The binder, an antibody Fv, covered a mostly helical surface of a stress responsive A/B barrel domain-containing protein. One stretch of that surface was rich in charged side chains, and the other offered a tyrosine ring.

Target sequence: MITHIVFFKLMDRSSRNIEKARDVLLSMSGKIPQLRHLEVGVDVLRSERSYDLALVTKFDSLEDLQAYQAHPVHVDVTKYIASVIESAVAVDYESEI

Starting heavy chain (HC) and light chain (LC): VH: QVQLLESGAVLARPGTSVKISCKASGFTFTPRGMHWVKQRPGQGLEWIGGNDPDSDEPMYDPKFQGRVTITADTSTSTVFMELSSLRSEDTAVYYCARESRQSFQYWGQGTLVTVSS VL: DIQMTQSPSSLSASVGDRVTITCKASQDIILGLSWYQQKPEKAPKSLIYYGFLLRDGVPSRFSGSGSGTDYTLTISSLQPEDFATYYCLQSFSPPYTFGGGTKVEIK

This is the structural model for those sequences.
Amino acid sequence: MITHIVFFKLMDRSSRNIEKARDVLLSMSGKIPQLRHLEVGVDVLRSERSYDLALVTKFDSLEDLQAYQAHPVHVDVTKYIASVIESAVAVDYESEI
Amino acid sequence: QVQLLESGAVLARPGTSVKISCKASGFTFTPRGMHWVKQRPGQGLEWIGGNDPDSDEPMYDPKFQGRVTITADTSTSTVFMELSSLRSEDTAVYYCARESRQSFQYWGQGTLVTVSS
Amino acid sequence: DIQMTQSPSSLSASVGDRVTITCKASQDIILGLSWYQQKPEKAPKSLIYYGFLLRDGVPSRFSGSGSGTDYTLTISSLQPEDFATYYCLQSFSPPYTFGGGTKVEIK
Repeated sequence: MITHIVFFKLMDRSSRNIEKARDVLLSMSGKIPQLRHLEVGVDVLRSERSYDLALVTKFDSLEDLQAYQAHPVHVDVTKYIASVIESAVAVDYESEI
Repeated sequence: QVQLLESGAVLARPGTSVKISCKASGFTFTPRGMHWVKQRPGQGLEWIGGNDPDSDEPMYDPKFQGRVTITADTSTSTVFMELSSLRSEDTAVYYCARESRQSFQYWGQGTLVTVSS
Repeated sequence: DIQMTQSPSSLSASVGDRVTITCKASQDIILGLSWYQQKPEKAPKSLIYYGFLLRDGVPSRFSGSGSGTDYTLTISSLQPEDFATYYCLQSFSPPYTFGGGTKVEIK
């Protein structure tokens, strides 16, 4: 199983914009067959090095991750996300479950 | 359950003022996210002003600036709109609305203001 | 100020028809668009927020799409209760502006 994690920092870090970004990311739920797990967390520590949002997703394989990335629903969400973030960082790793 | 209940219809003369109210229930009230919308008979919707979710200070459409005052009384969970120097084109239904998720999710029933000489 | 151009201003349709209504903003509003239904002598009812997300309790035949400046409301199979006037609203930047409305009438 592949775990795909992304941290997002928004250009405008207001609670309203963080809530909007969270809701748009969560809108993928139930719409992408390869997406086995979807979690979107809002940072609660708010430290100097903290990002604003964490996306945690799981896929059966790298092939399924690539299918997710090309899915029209994900493409539309990514267009919005790209327009509102200052930066994003990602980690992709194999996990047992 | 969120409800917005507006004050009753008003008949007013040109040049006078009217103050209408919007009483909220079903949530912890603040003026944040409360807005007013105008609709003339047979016409579309027009935003007058209100408070975004992050501000206790109202903002106004420039078309109404100087004639409209939006206030709140948190002890009674009520938002008010006062419109001064009334004209015939102010004859309309006035809705209060509550913003949620960058949209007006909850609406009052509307208050008809009729301005006639 | 952001101008909202809604089209058509009216349309005639039959029960079961697919109906499409568009709103075009004069600048990018970044999903700051919502859709409303209004029946005669009633307050507007919220249908869609963030351009495409359906409010709880709104039938799944309603959908929103679009991004940037171009947004669309679709009713996939028109029902008798859907004959109403529809409005878009941009609430990205004050002053907030409604589209001119689309009256959906029975054919």

All structures and outcomes here are model predictions, and none was measured in an experiment. Numbering runs sequentially along each chain, without an antibody scheme. Binder residues are marked HC or LC, and unmarked residues belong to the target. Each substitution was made on the template, the best design up to that point.

## Round 1: HC position 102

HC Gln102→Phe, in CDR-H3, gave higher predicted affinity. The glutamine had hydrogen-bonded to Lys20, whereas the ring lay against both Arg16 and Lys20. These basic residues have long hydrocarbon stems, and covering them was probably worth more than the polar bond. Elsewhere, LC Tyr50 gained a hydrogen bond to Asp23, while HC Arg101 lost its close packing there. This variant became the template.

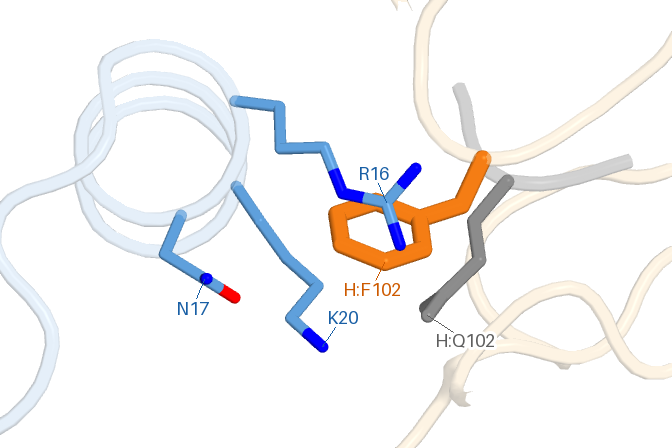
HC Gln102→Phe beside Arg16, Asn17 and Lys20, with the old side chain gray, the new one orange and target residues blue. Here and below, any dashes link polar atoms that lie close in one sampled model; some don't hold up in repeat predictions, and the text doesn't count them.

## Round 2: LC position 50

LC Tyr50→Phe, in CDR-L2, was predicted to be severely damaging. The tyrosine had rested against Lys20 and Asp23 and hydrogen-bonded to the latter. With phenylalanine, no reliable binding arrangement emerged. Only the hydroxyl had been removed, which suggested that Asp23 needed a polar partner at this spot.

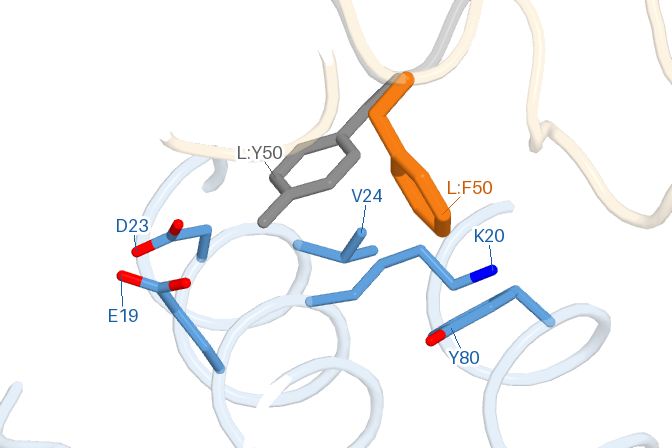
LC Tyr50→Phe overlaid on the template's pose, with Glu19, Lys20, Asp23, Val24 and Tyr80.

## Round 3: LC position 91

Predicted affinity was far lower with LC Ser91→Gln, in CDR-L3. The serine had hydrogen-bonded to Arg16 through its backbone, and the variant could not be placed on the target with any certainty. Glutamine has the same backbone atoms, so its extra bulk may have distorted the loop that presented them.

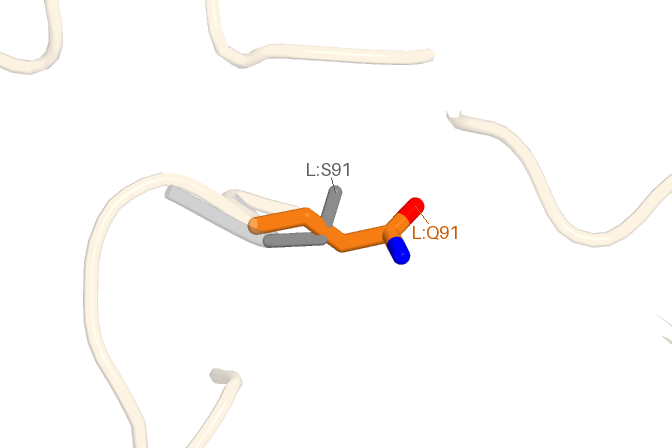
LC Ser91→Gln overlaid on the template's pose, with no target residue near enough to draw.

## Round 4: HC position 54

HC Asp54→Asn, in CDR-H2, was expected to reduce affinity sharply. The aspartate had touched Arg16 and hydrogen-bonded to its backbone and to Ser15, at the start of a helix, where acidic groups are often favorable. The variant adopted a different pose, with the asparagine against Tyr80. The contacts did not show why so small a change moved the binder.

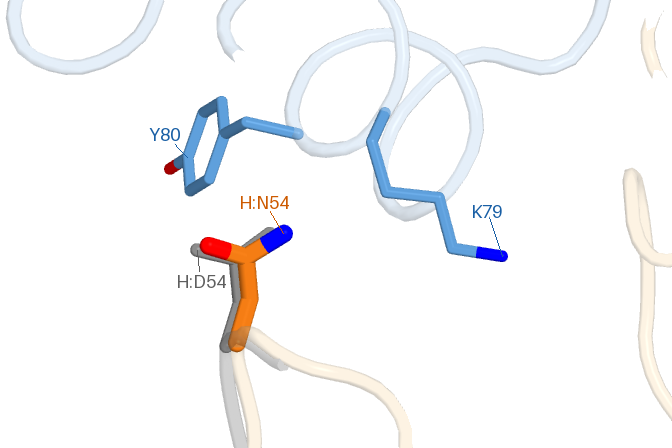
HC Asp54→Asn near Lys79 and Tyr80, with the earlier binder overlaid on the new pose.

## Round 5: LC position 53

LC Leu53→Ala, in CDR-L2, was predicted to be tolerated, with no clear gain. The leucine had only grazed Asp23 and Ser27, and alanine made no lasting contact. This peripheral side chain apparently contributed little, and the template was kept.

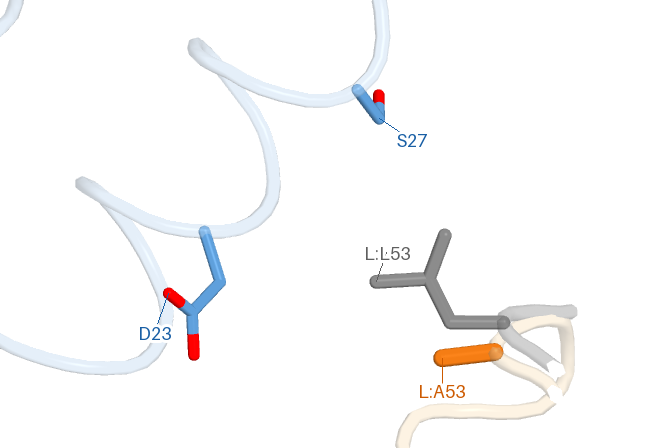
LC Leu53→Ala beside Asp23 and Ser27.

## Round 6: HC position 101

With HC Arg101→Asn, in CDR-H3, predicted affinity stayed about level. The arginine had leaned on Glu19 and formed salt bridges to Glu19 and Asp23, but it also sat near the positive charge of Arg22. The shorter, neutral asparagine scarcely reached the acids. Lost attraction may have been offset by relief from repulsion. The template was unchanged.

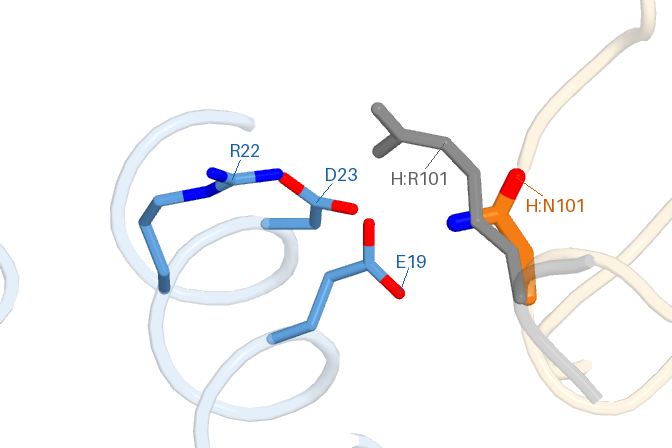
HC Arg101→Asn with Glu19, Arg22 and Asp23.

## Round 7: LC position 31

A large drop in predicted affinity followed LC Leu31→Arg, in CDR-L1. The leucine had nestled against Tyr80, while the arginine formed a salt bridge with Asp76 instead. An ion pair competing with water was probably a poor exchange for nonpolar contact with the ring.

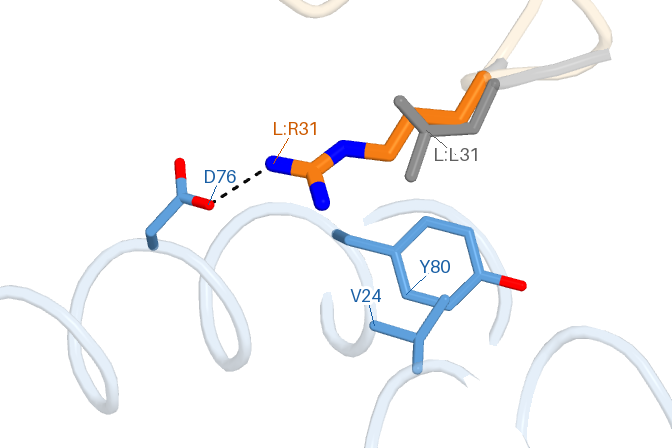
LC Leu31→Arg with Val24, Asp76 and Tyr80.

## Round 8: HC position 52

HC Asp52→Gln, in CDR-H2, was predicted to be highly damaging. Old and new side chains alike only brushed Arg16, but LC Tyr96 lost its hydrogen bond to that residue. Removing a negative charge and lengthening the side chain may have unsettled the groups surrounding the arginine.

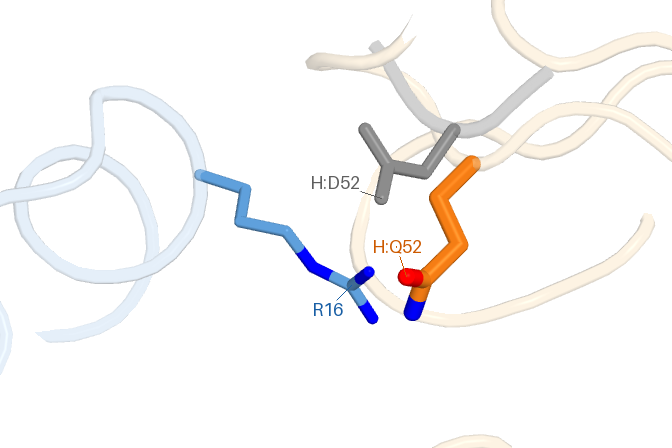
HC Asp52→Gln beside Arg16.

## Round 9: HC position 101

HC Arg101→Lys was expected to enhance affinity. Lysine kept the salt bridges to Glu19 and Asp23 and remained near Arg22, although it no longer pressed against Glu19. Its smaller charged tip may have fitted the acidic pair better, but the contacts offered no clear explanation. The substitution joined HC Phe102 in the template.

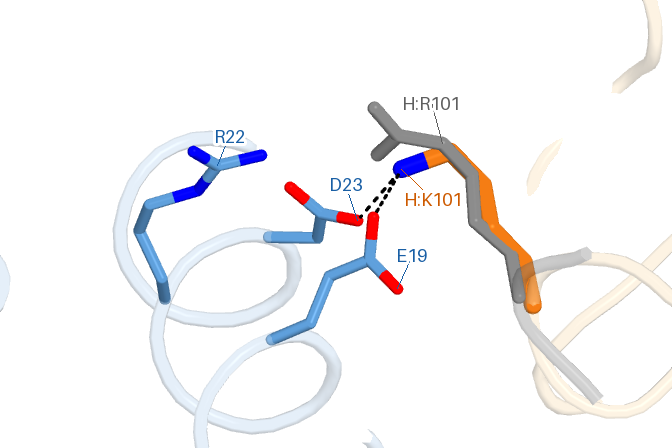
HC Arg101→Lys with Glu19, Arg22 and Asp23.

## Round 10: LC position 96

LC Tyr96→Lys, in CDR-L3, left predicted affinity much lower. The tyrosine's hydrogen bond to Arg16 gave way to a positive charge beside that arginine, a likely source of repulsion. HC Asp52 gained packing against Arg16, but hydrogen bonds vanished from HC Asp54 and LC Ser91 to Arg16, and from LC Tyr50 to Asp23.

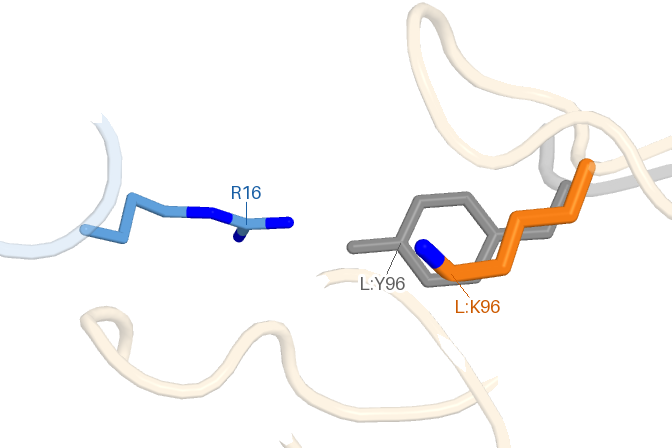
LC Tyr96→Lys beside Arg16.

## Round 11: LC position 30

No real change in affinity was expected from LC Ile30→Tyr, in CDR-L1. The backbone hydrogen bond to Lys20 survived, while the side chain's contact moved from Tyr80 to Ser83 and Val84. HC Asp52 also settled against Arg16. One packing surface seemed to have replaced another of similar value, and isoleucine was retained.

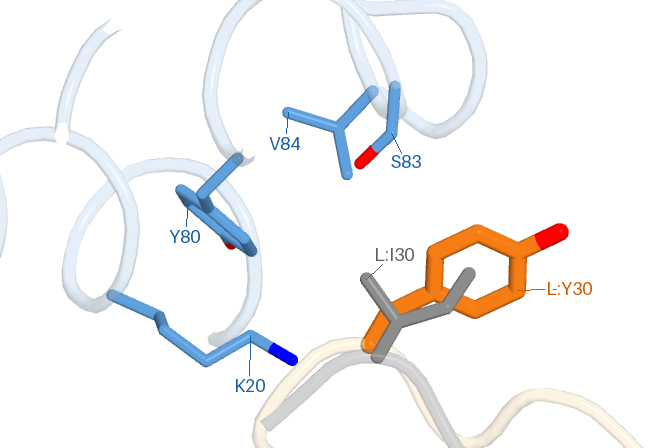
LC Ile30→Tyr with Lys20, Tyr80, Ser83 and Val84.

## Round 12: LC position 92

LC Phe92→Asn, in CDR-L3, was predicted to be advantageous. The phenylalanine had made no consistent target contact, and asparagine touched Arg16 and Lys20 only lightly. HC Asp54 gained a hydrogen bond to the Ser15 backbone, while HC Asp52 lost a salt bridge with Arg16. The benefit was probably indirect, perhaps a slight reseating of the binder. The substitution was carried into the template.

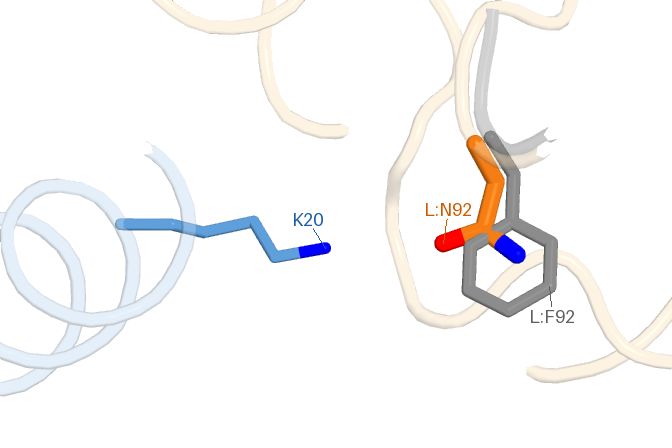
LC Phe92→Asn beside Lys20.

## Round 13: HC position 100

HC Ser100→Arg, in CDR-H3, was predicted to be neutral. The serine had no stable contact, and arginine just reached Glu19 without forming a salt bridge. HC Lys101 gained packing against Glu19, but HC Asp54 lost its hydrogen bonds to Ser15. These shifts may have cancelled, and serine stayed.

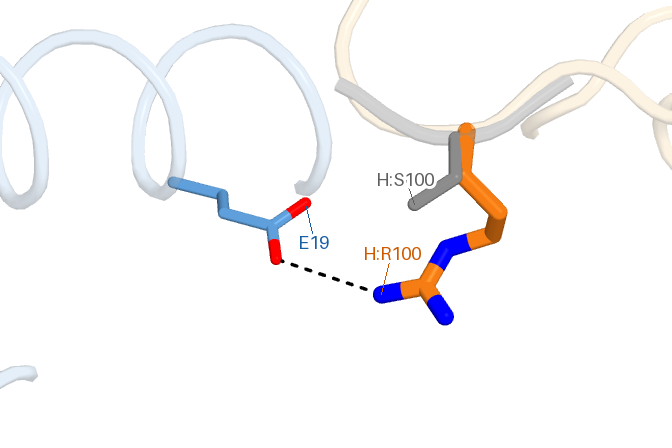
HC Ser100→Arg beside Glu19.

## Round 14: HC position 102

Predicted affinity was lower after HC Phe102→Gln, which restored the starting residue. The ring had by now covered Arg16, Asn17 and Lys20, and glutamine recovered only its hydrogen bond to Lys20. HC Asp54 lost its bonds to the Ser15 and Arg16 backbone, and LC Tyr50 its bond to Asp23. As in round 1, the ring appeared to support its neighbors' contacts too, and it remained in the template.

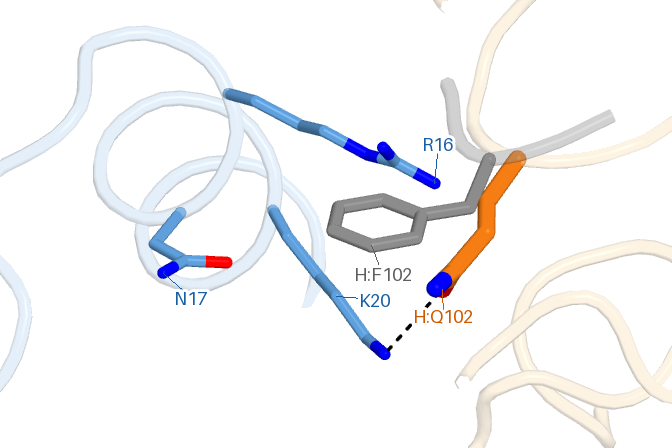
HC Phe102→Gln with Arg16, Asn17 and Lys20.

## Round 15: HC position 54

HC Asp54→Trp was predicted to be tolerated, though no better than the template, which was kept. Tryptophan gave up the aspartate's hydrogen bonds but still lay against Ser15 and Arg16. HC Asp52 gained packing against Arg16, as did LC Leu53 against Ser27. A negative charge was therefore not essential here. Broad ring contact may have compensated in a way that asparagine, tried on an earlier template, could not.

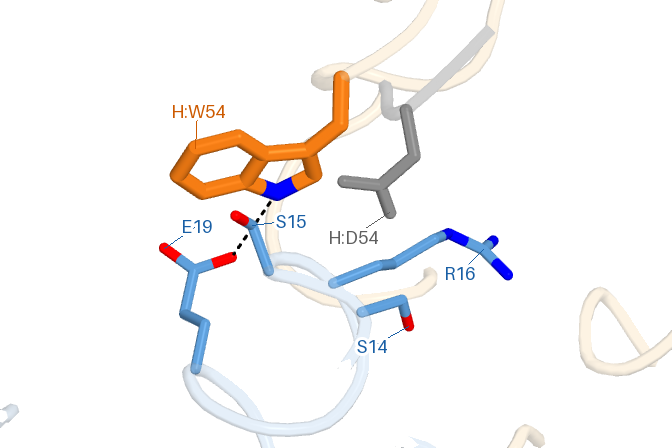
HC Asp54→Trp with Ser14, Ser15, Arg16 and Glu19.

## Round 16: LC position 32

LC Gly32→Asn, in CDR-L1, was expected to reduce affinity greatly. Glycine had only skimmed Lys20, and asparagine hydrogen-bonded to it. HC Asp52 gained packing against Arg16 and HC Asp54 a salt bridge to it, but the latter lost its hydrogen bonds to Ser15 and the Arg16 backbone. A side chain in this previously empty space may have nudged the binder out of register.

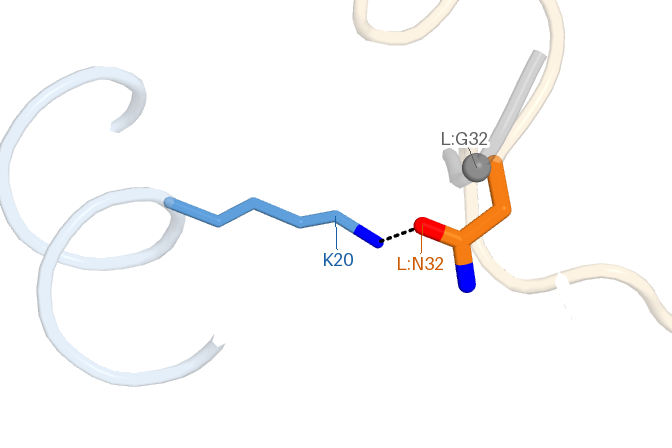
LC Gly32→Asn beside Lys20.

## The resulting design

The best design was the template from round 12, carrying HC Arg101→Lys/HC Gln102→Phe/LC Phe92→Asn. Its predicted affinity was far higher than at the start, and its interface was modelled with confidence.

Final sequence: VH: QVQLLESGAVLARPGTSVKISCKASGFTFTPRGMHWVKQRPGQGLEWIGGNDPDSDEPMYDPKFQGRVTITADTSTSTVFMELSSLRSEDTAVYYCARESKFSFQYWGQGTLVTVSS VL: DIQMTQSPSSLSASVGDRVTITCKASQDIILGLSWYQQKPEKAPKSLIYYGFLLRDGVPSRFSGSGSGTDYTLTISSLQPEDFATYYCLQSNSPPYTFGGGTKVEIK

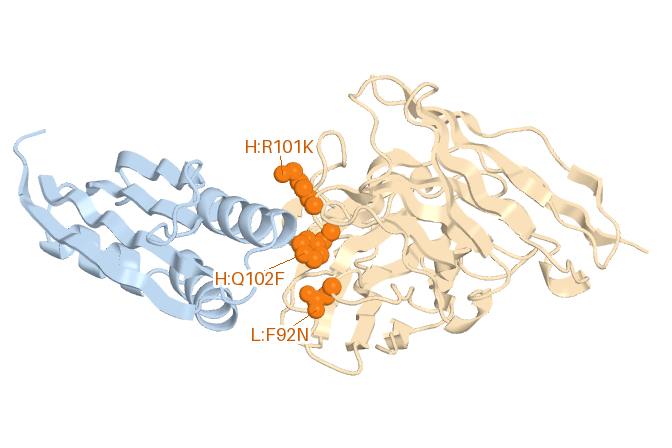
The whole final complex, with the target pale blue, the binder pale orange and side chains that differ from the start as orange spheres.

## What the target wants

The predictions favored a binder built around Arg16 and Lys20, with an aromatic ring at HC position 102 covering their stems. Arg16 took hydrogen bonds from LC Tyr96 and the LC Ser91 backbone, and a salt bridge from HC Glu99, which was never varied. HC Asp54 engaged the start of the same helix, although tryptophan served about as well.

For Glu19 and Asp23, the predictions favored lysine at HC position 101 and a tyrosine, hydroxyl included, at LC position 50. Nonpolar side chains suited the remaining surface, with LC Ile30 and LC Leu31 against Tyr80 and the unvaried LC Phe52 against Val24 and Ser27. At LC position 92, asparagine was preferred to phenylalanine.

The models argued against a positive charge beside Arg16, amides replacing HC Asp52 or HC Asp54, and larger residues at LC Gly32 or LC Ser91. They also disfavored gaining a salt bridge or hydrogen bond at the cost of good packing.